Scientist: Our target is a ChsH2 C-terminal OB-fold domain-containing protein from Leptospira ryugenii, possibly just one domain of it. The site spans several strands, nearby loops and a short helix.

The target sequence is: MNTLEWKGTQCKECGFIVAEDVLDCPSCGSSNLESVPIPETGAIYSFTVVHVGFGYMAERAPYILAIIELNPATKLTTVLEDVSDLQKIKIGTQVKLKRIDDQIGPIFSPT

The starting binder, a nanobody, is: EVQLVESGGGLVQAGGSLRLSCVASGIPFGLPFMAWYRQPPGNERDWVATIEFRVIEYADSVKGRFTVSRDNAKNTLYLQMNSLEPEDTATYYCWDILNEIWGQGTLVTVSS

Co-folded model of the target and the binder:
């Protein structure tokens, strides 16, 4: 249903990929960058449950904060949705891009 | 272990500007939930601003003069302070909301 494109930035000098817009490559400092597609699937690298949020996110608690490994060079910190059973997710669980939240950014869900 | 180190404080004339930095190390989930607080001499810590993912909120006393930004590639939180007033004199602290860790603080003195 949601077909929003999500893109990162690749350094043309060293090949490093970042899952966001940047002005300079965080690996080598080059400004020779291009917009590239980022994999819309990945695996849970780590996660935690936030039981009491702060500010705007307080009404969204509890929620699952996770680091998603999109490939060996690219990680993203975001929220997981559509997790019906916390005991069924673990480090390595496959996830896919669900939607782009205007306040959080790319949100992922278990495959 | 998570550690936060603030820098950029100093003495500045009223109407001037300063940019504070908060460099984080040992952060397992990046800097998604951070805040700036300040402690005026002899007083309690007051909330200044909070950043939560892409949403930023400010205390009324600093709104329009202070700007929070974040560079996730450098694990650094910034506080740009413009139009400084003597009442802004304080030790400024960054706070990692998720890990409940404070930095050691950086002193800002605004002279009239």
């Amino acid at each position: 249903m949601n077909t929003l494109e999500w893109k990162g930035t690749q350094c043309k000098e060293c090949g490093f990929i970042v899952a966001e817009d940047v002005l300079d490559c965080p690996s080598c400092g080059s400004s020779n960058l291009e917009s590239v597609p980022i994999p819309e699937t990945g695996a849970i690298y780590s996660f935690t449950v936030v039981h009491v949020g702060f500010g705007y996110m307080a009404e969204r608690a509890p929620y699952i904060l996770a680091i998603i490994e999109l490939n060996p060079a690219t990680k993203l910190t975001t929220v997981l949705e559509d997790v019906s059973d916390l005991q069924k997710i673990k480090i390595g669980t496959q996830v896919k891009l669900k939607r782009i939240d205007d306040q959080i950014g790319p949100i992922f869900s278990p495959t | 272990e998570v550690q936060l180190v603030e820098s950029g404080g100093g003495l500045v004339q009223a109407g001037g500007s300063l940019r504070l930095s908060c460099v984080a190390s040992g952060i397992p989930f990046g800097l998604p939930f951070m805040a700036w607080y300040r402690q005026p001499p002899g007083n309690e810590r007051d909330w200044v601003a909070t950043i939560e993912f892409r949403v930023i909120e400010y205390a009324d006393s600093v709104k329009g003069r202070f700007t929070v930004s974040r560079d996730n590639a450098k694990n650094t939180l910034y506080l740009q302070m413009n139009s400084l007033e003597p009442e802004d004199t304080a030790t400024y602290y960054c706070w990692d909301i998720l890990n409940e860790i404070w930095g050691q603080g950086t002193l800002v003195t605004v002279s009239s």

Colleague: All structures and outcomes here are computed predictions, untested by experiment. Numbering runs sequentially along each chain, without an antibody scheme. Each trial mutates the parent, meaning the best binder so far.

Scientist: Binder Phe29, in CDR1, rests against target Ser46, Phe47, Thr48 and Leu65, and its backbone hydrogen-bonds to Thr77. Does F29H reduce affinity?

Colleague: Yes, predicted affinity falls, and no reliable pose emerges. Histidine's smaller, more polar ring may cover these strands poorly.

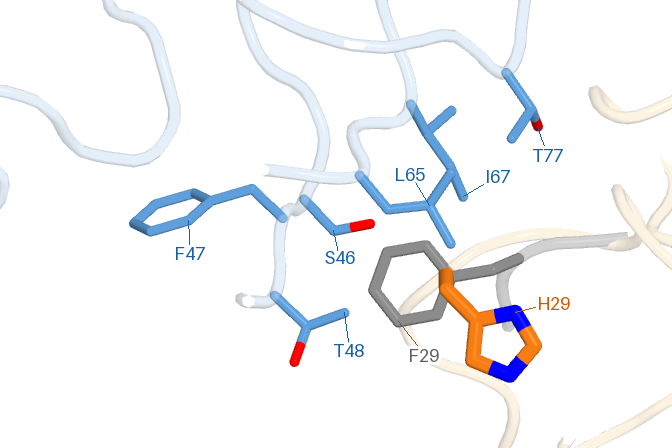
F29H beside target Ser46, Phe47, Thr48 and Leu65, with the old side chain gray, the new orange and the target blue. The close-ups each come from a single predicted structure, whose polar contacts are dashed; the text counts only contacts that most of the models share.

Scientist: In CDR2, Phe53 touches target Met57, Leu65, Thr78, Val79 and Ile104. What's the effect of F53Y?

Colleague: Negative, as predicted, with the pose uncertain. This greasy patch probably has no place for an added hydroxyl.

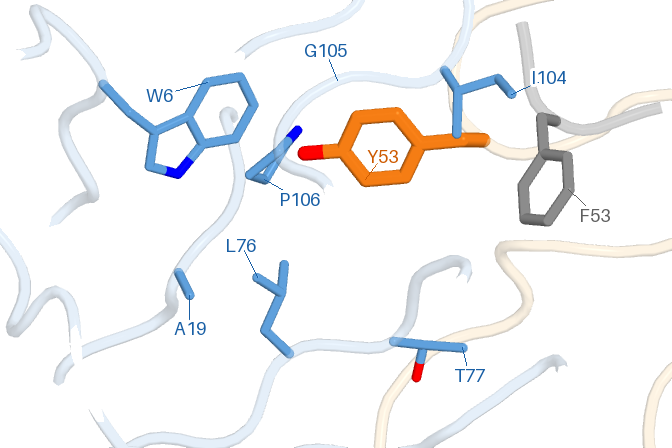
F53Y with target Trp6, Thr77 and Ile104.

Scientist: Suppose we combine G30E, F33H and L98E. Gly30 grazes target Thr77, Phe33 meets Met57, Tyr63 and Leu65, and CDR3's Leu98 brushes Val50 and Leu65.

Colleague: Binding would probably weaken greatly, and the model finds no convincing placement. Polar groups may suit this hydrophobic surface badly, though no single mutation can be blamed.

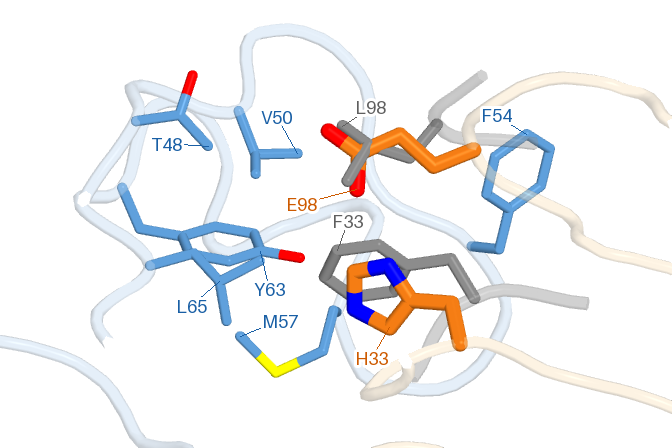
F33H and L98E near target Val50, Met57, Tyr63 and Leu65.

Scientist: Are F33V and R54F likely to make it stickier? Phe33 has those same partners, while Arg54 leans on target Gln103, their backbones hydrogen-bonded.

Colleague: No, likely less sticky, with no dependable pose. Valine may leave a gap, but either mutation could be responsible.

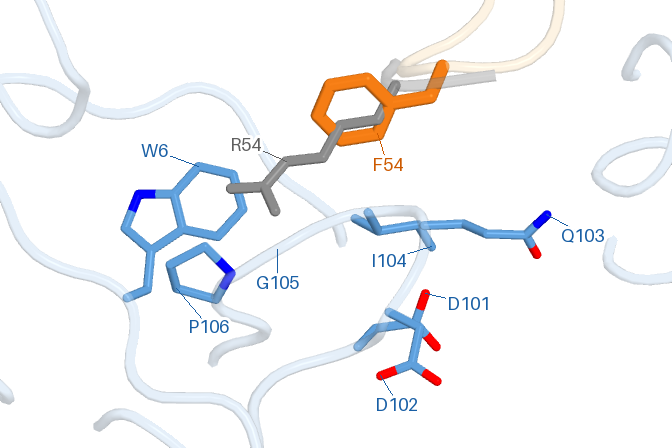
R54F near target Trp6, Gln103 and Ile104.

Scientist: Pro32 lies against target Leu65 and Thr77. Does P32Y, together with F33L at the Met57, Tyr63 and Leu65 contact, reduce affinity?

Colleague: No, predicted affinity rises, and this becomes the parent. Tyr32 touches target Thr77 and hydrogen-bonds to Glu20, while Leu33 only grazes Tyr63 and Leu65. Binder Glu52 gains a hydrogen bond to target Phe54's backbone. The loops may settle better, though the credit can't be divided.

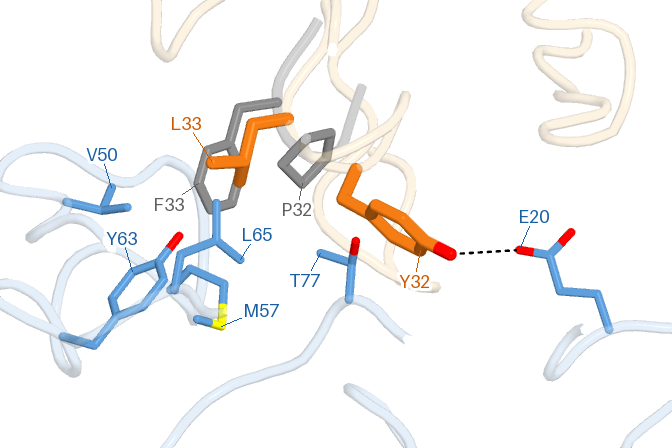
P32Y and F33L with target Glu20, Tyr63, Leu65 and Thr77.

Scientist: Binder Phe53 now sits among target Met57, Tyr63, Leu65, Val79 and Ile104. What's the effect of F53T?

Colleague: Strongly negative in the prediction, with no trustworthy pose. Threonine is presumably too small and polar to fill that patch.

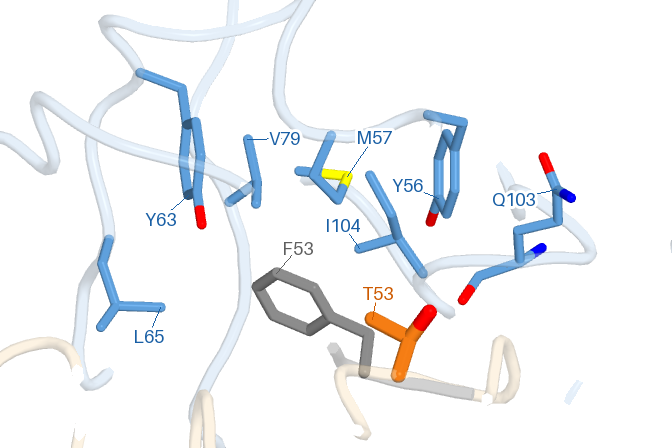
F53T, overlaid on the parent's pose, among target Met57, Leu65, Val79 and Ile104.

Scientist: Leu33 only skims target Tyr63 and Leu65. What would happen with L33Y?

Colleague: Binding would probably weaken sharply. Tyr33 reaches target Met57, but binder Glu52 loses its bond to Phe54, and binder Phe53 leaves Tyr63. The bulkier, hydroxyl-bearing ring may displace CDR2.

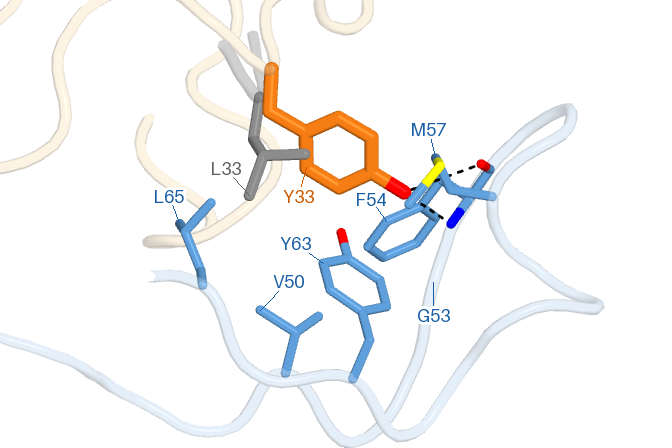
L33Y near target Met57, Tyr63 and Leu65.

Scientist: Phe29 covers target Ser46 through Thr48 and Leu65 through Ile67, and Leu98 touches Val50. Would F29I with L98F be stickier?

Colleague: No, likely less sticky. The binder shifts, Ile29 has no stable contact, and Phe98 takes over the vacated patch. That surface seems to attract a ring, but the move costs contacts, including binder Glu52's bond to target Phe54.

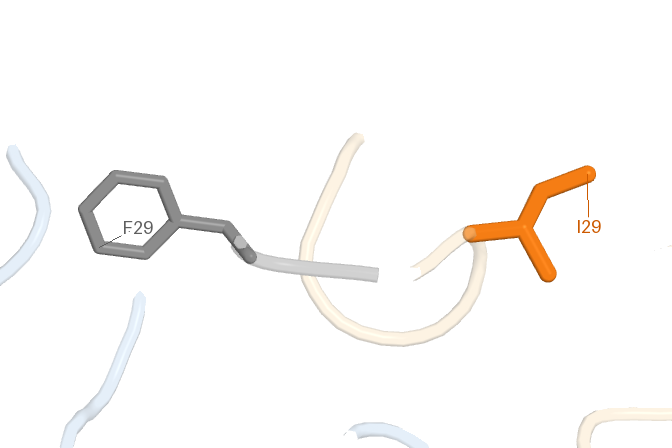
F29I, with the old binder overlaid on the new pose and no target residue close enough to draw.

Scientist: CDR2's Glu57 just brushes target Gly55. Does E57K reduce affinity?

Colleague: No, predicted affinity holds about steady, and the parent stays. Lys57 makes no lasting contact, although binder Glu52 gains a hydrogen bond to target Tyr56's backbone. Position 57 is probably too peripheral for its charge to matter.

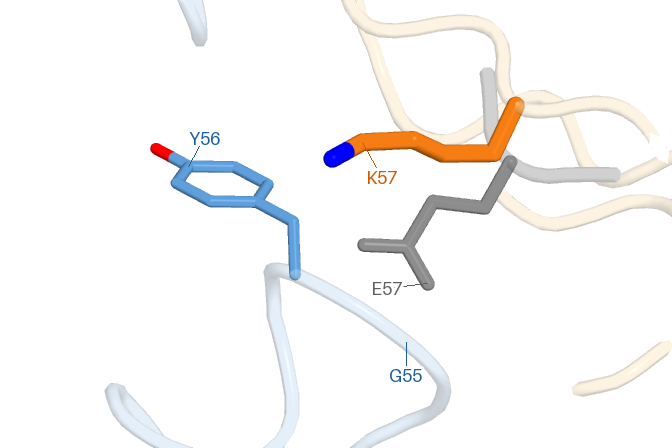
E57K beside target Gly55 and Tyr56.

Scientist: CDR3's Ile97 touches target Phe54. How does I97L affect binding?

Colleague: Positive, by prediction, so it carries forward. Leu97 contacts target Val52, Gly53 and Phe54. Binder Ala35 also meets Phe54, and Glu52 bonds to Gly55's backbone. Leucine branches farther from the backbone, which may fit this loop better.

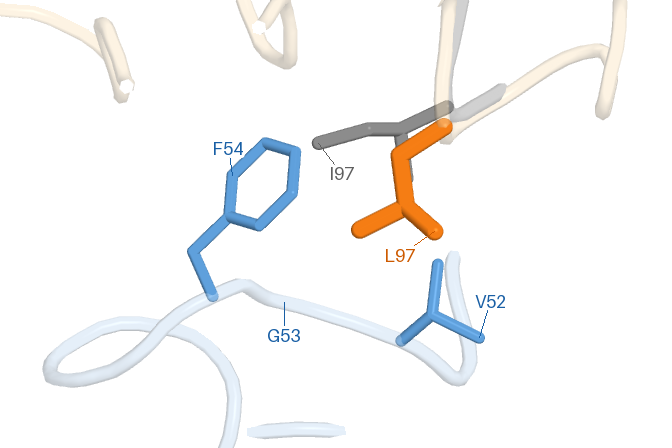
I97L against target Val52, Gly53 and Phe54.

Scientist: Suppose we introduce F29V and A35P. Phe29 still covers the strands around target Phe47, and Ala35 touches target Phe54.

Colleague: Binding would probably weaken. Pro35 keeps its contact, but Val29 has no steady partner, and the binder slides, bringing its Leu31 onto target Ile67, Lys75 and Leu76. Losing the ring may loosen CDR1, though proline could contribute.

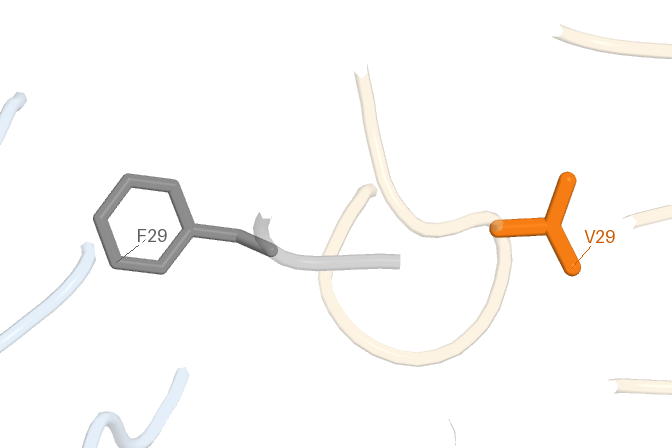
F29V, with the old binder overlaid on the new pose and no target residue within drawing range.

Scientist: Tyr32 rests on target Thr77, and Phe53 fills the patch around Val79. Are Y32F and F53N likely to add stickiness?

Colleague: No, it's likely far less sticky, and the pose is unresolved. Asparagine in a hydrophobic patch is the natural suspect, but Y32F isn't tested alone.

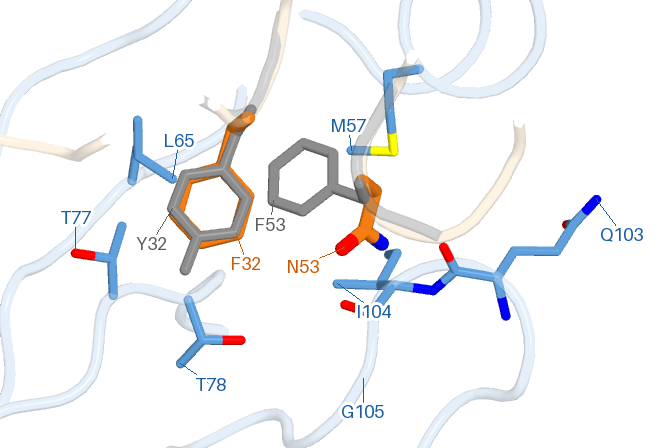
Y32F and F53N, overlaid on the parent's pose, near target Leu65, Thr77 and Ile104.

Scientist: Leu33 grazes target Val50, Phe54 and Tyr63, while Leu97 lines Val52 through Phe54. Does L33F with L97Q reduce affinity?

Colleague: Yes, predicted affinity drops steeply. Phe33 touches target Tyr63 and Leu65, but Gln97 keeps only Phe54, and binder Glu52 loses its bonds to Phe54 and Gly55. Together they seem to loosen the hold on that loop.

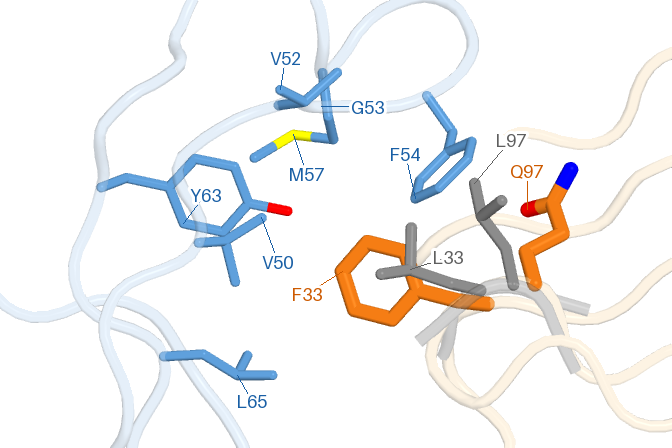
L33F and L97Q with target Val52, Phe54, Tyr63 and Leu65.

Scientist: Binder Glu52 hydrogen-bonds to the backbone of target Phe54 and Gly55, and its neighbor Phe53 occupies the Val79 patch. What's the effect of E52Y with F53T?

Colleague: Predicted to be very negative, without a credible pose. Tyrosine can't mimic a carboxylate, but F53T is already damaging alone, so this says little about position 52.

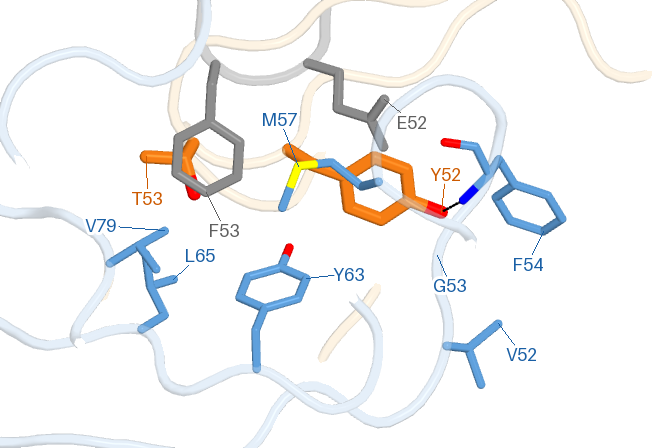
E52Y and F53T near target Phe54, Met57 and Val79.

Scientist: Suppose A35P comes with R54S. Ala35 touches target Phe54, and Arg54 lies along Gln103, Ile104 and Gly105.

Colleague: Binding would probably weaken a lot, and no clear pose forms. Serine offers little packing surface, and proline may distort the binder's strand. Either could explain it.

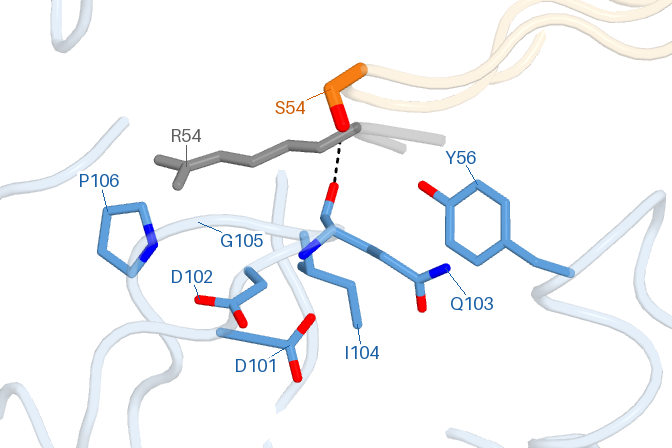
R54S beside target Gln103, Ile104 and Gly105.

Scientist: Would P28L, F29Y and R54Y make it stickier? Pro28 skims target Ile67 and Thr77, Phe29 covers the Phe47 patch, and Arg54 follows Gln103 through Gly105.

Colleague: Yes, likely stickier, making this the parent. Leu28 settles on target Ile67. Tyr29 keeps the ring's packing and adds hydrogen bonds to Ser46 and Phe47's backbone. Tyr54 retains the backbone bond to Gln103 and reaches Trp6. Each could help, but none is isolated.

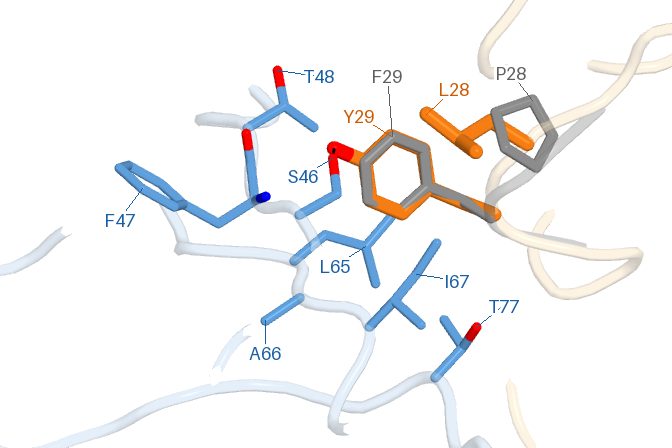
P28L and F29Y with target Ser46, Phe47, Ile67 and Thr77.

Scientist: Leu33 lightly touches target Val50, Gly53, Phe54 and Tyr63, and Phe53 keeps its hydrophobic partners. Does L33Y with F53D reduce affinity?

Colleague: Yes, predicted affinity plunges, leaving no believable pose. Burying aspartate should be costly, and L33Y already fares badly alone.

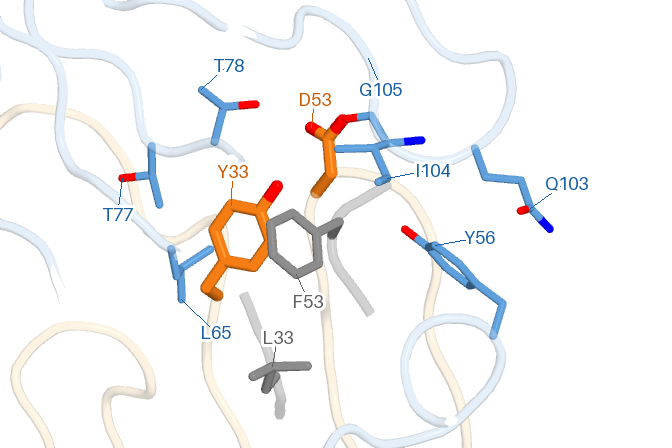
L33Y and F53D near target Leu65, Thr77 and Ile104.

Scientist: Tyr29 packs and hydrogen-bonds at target Ser46 and Phe47, and Phe53 spans Met57, Tyr63, Leu65, Val79 and Ile104. What's the effect of Y29T with F53I?

Colleague: Heavily negative, the model predicts. The binder repositions, Thr29 merely grazes target Ile67 and Thr77, and Ile53 keeps only Tyr63 and Leu65. Smaller branched side chains apparently can't replace both rings.

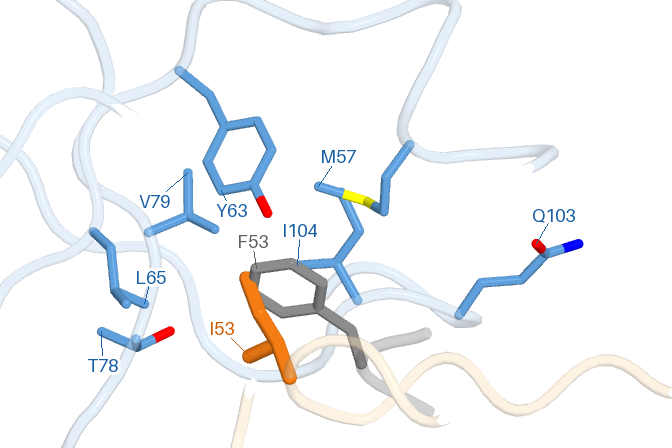
F53I among target Met57, Tyr63, Leu65 and Val79.

Scientist: Suppose we make Y54R and L97W. Tyr54 touches target Trp6 and Gln103 through Gly105, and Leu97 lines Val52 through Phe54.

Colleague: Binding would probably weaken. Arg54 misses target Trp6. Trp97 keeps leucine's partners, but binder Ala35 and Trp95 lose target Phe54, and Glu52 loses its bond to Gly55. Crowding by tryptophan, the lost tyrosine or both may be responsible.

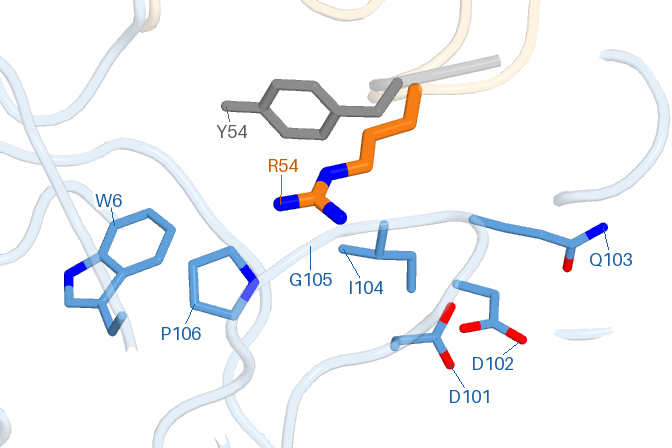
Y54R near target Trp6, Gln103 and Ile104.

Scientist: Which design comes out best overall?

Colleague: The one carrying P28L, F29Y, P32Y, F33L, R54Y and I97L. It's predicted to bind far better than the start, with a confidently modelled interface.

Its sequence is: EVQLVESGGGLVQAGGSLRLSCVASGILYGLYLMAWYRQPPGNERDWVATIEFYVIEYADSVKGRFTVSRDNAKNTLYLQMNSLEPEDTATYYCWDLLNEIWGQGTLVTVSS

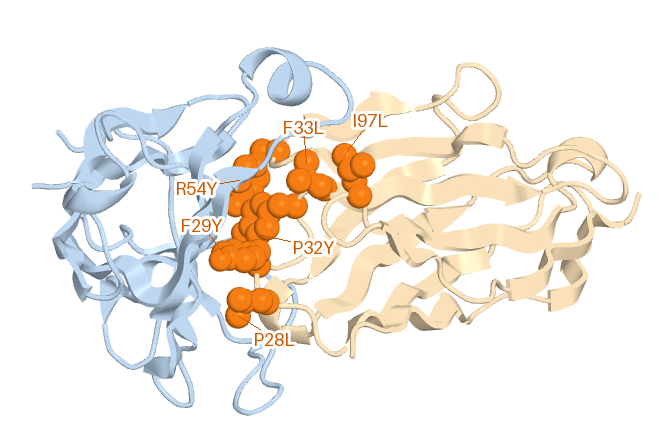
The final complex, with the target pale blue, the binder pale orange and side chains that differ from the start as orange spheres.

Scientist: So what does this target want from a binder?

Colleague: The predictions favor two aromatic anchors. Binder position 29 suits phenylalanine or tyrosine, whose hydroxyl can bond near target Ser46 and Phe47. Position 53 suits phenylalanine, against target Met57, Tyr63, Leu65, Val79 and Ile104.

They also favor enclosing target Phe54 with binder Ala35, Thr50, Trp95 and Leu97, while Glu52 hydrogen-bonds to that loop's backbone. Binder Tyr54 adds packing at target Trp6 and pairs backbones with Gln103. Leu28, Tyr32 and Leu33 belong to the favored combinations, though their separate contributions are uncertain.

They disfavor histidine or small side chains at binder position 29, tyrosine at 33, and every replacement tried at 53, even tyrosine. Glutamine and tryptophan at 97 appear only in poorer combinations, so leucine is the best-supported choice there.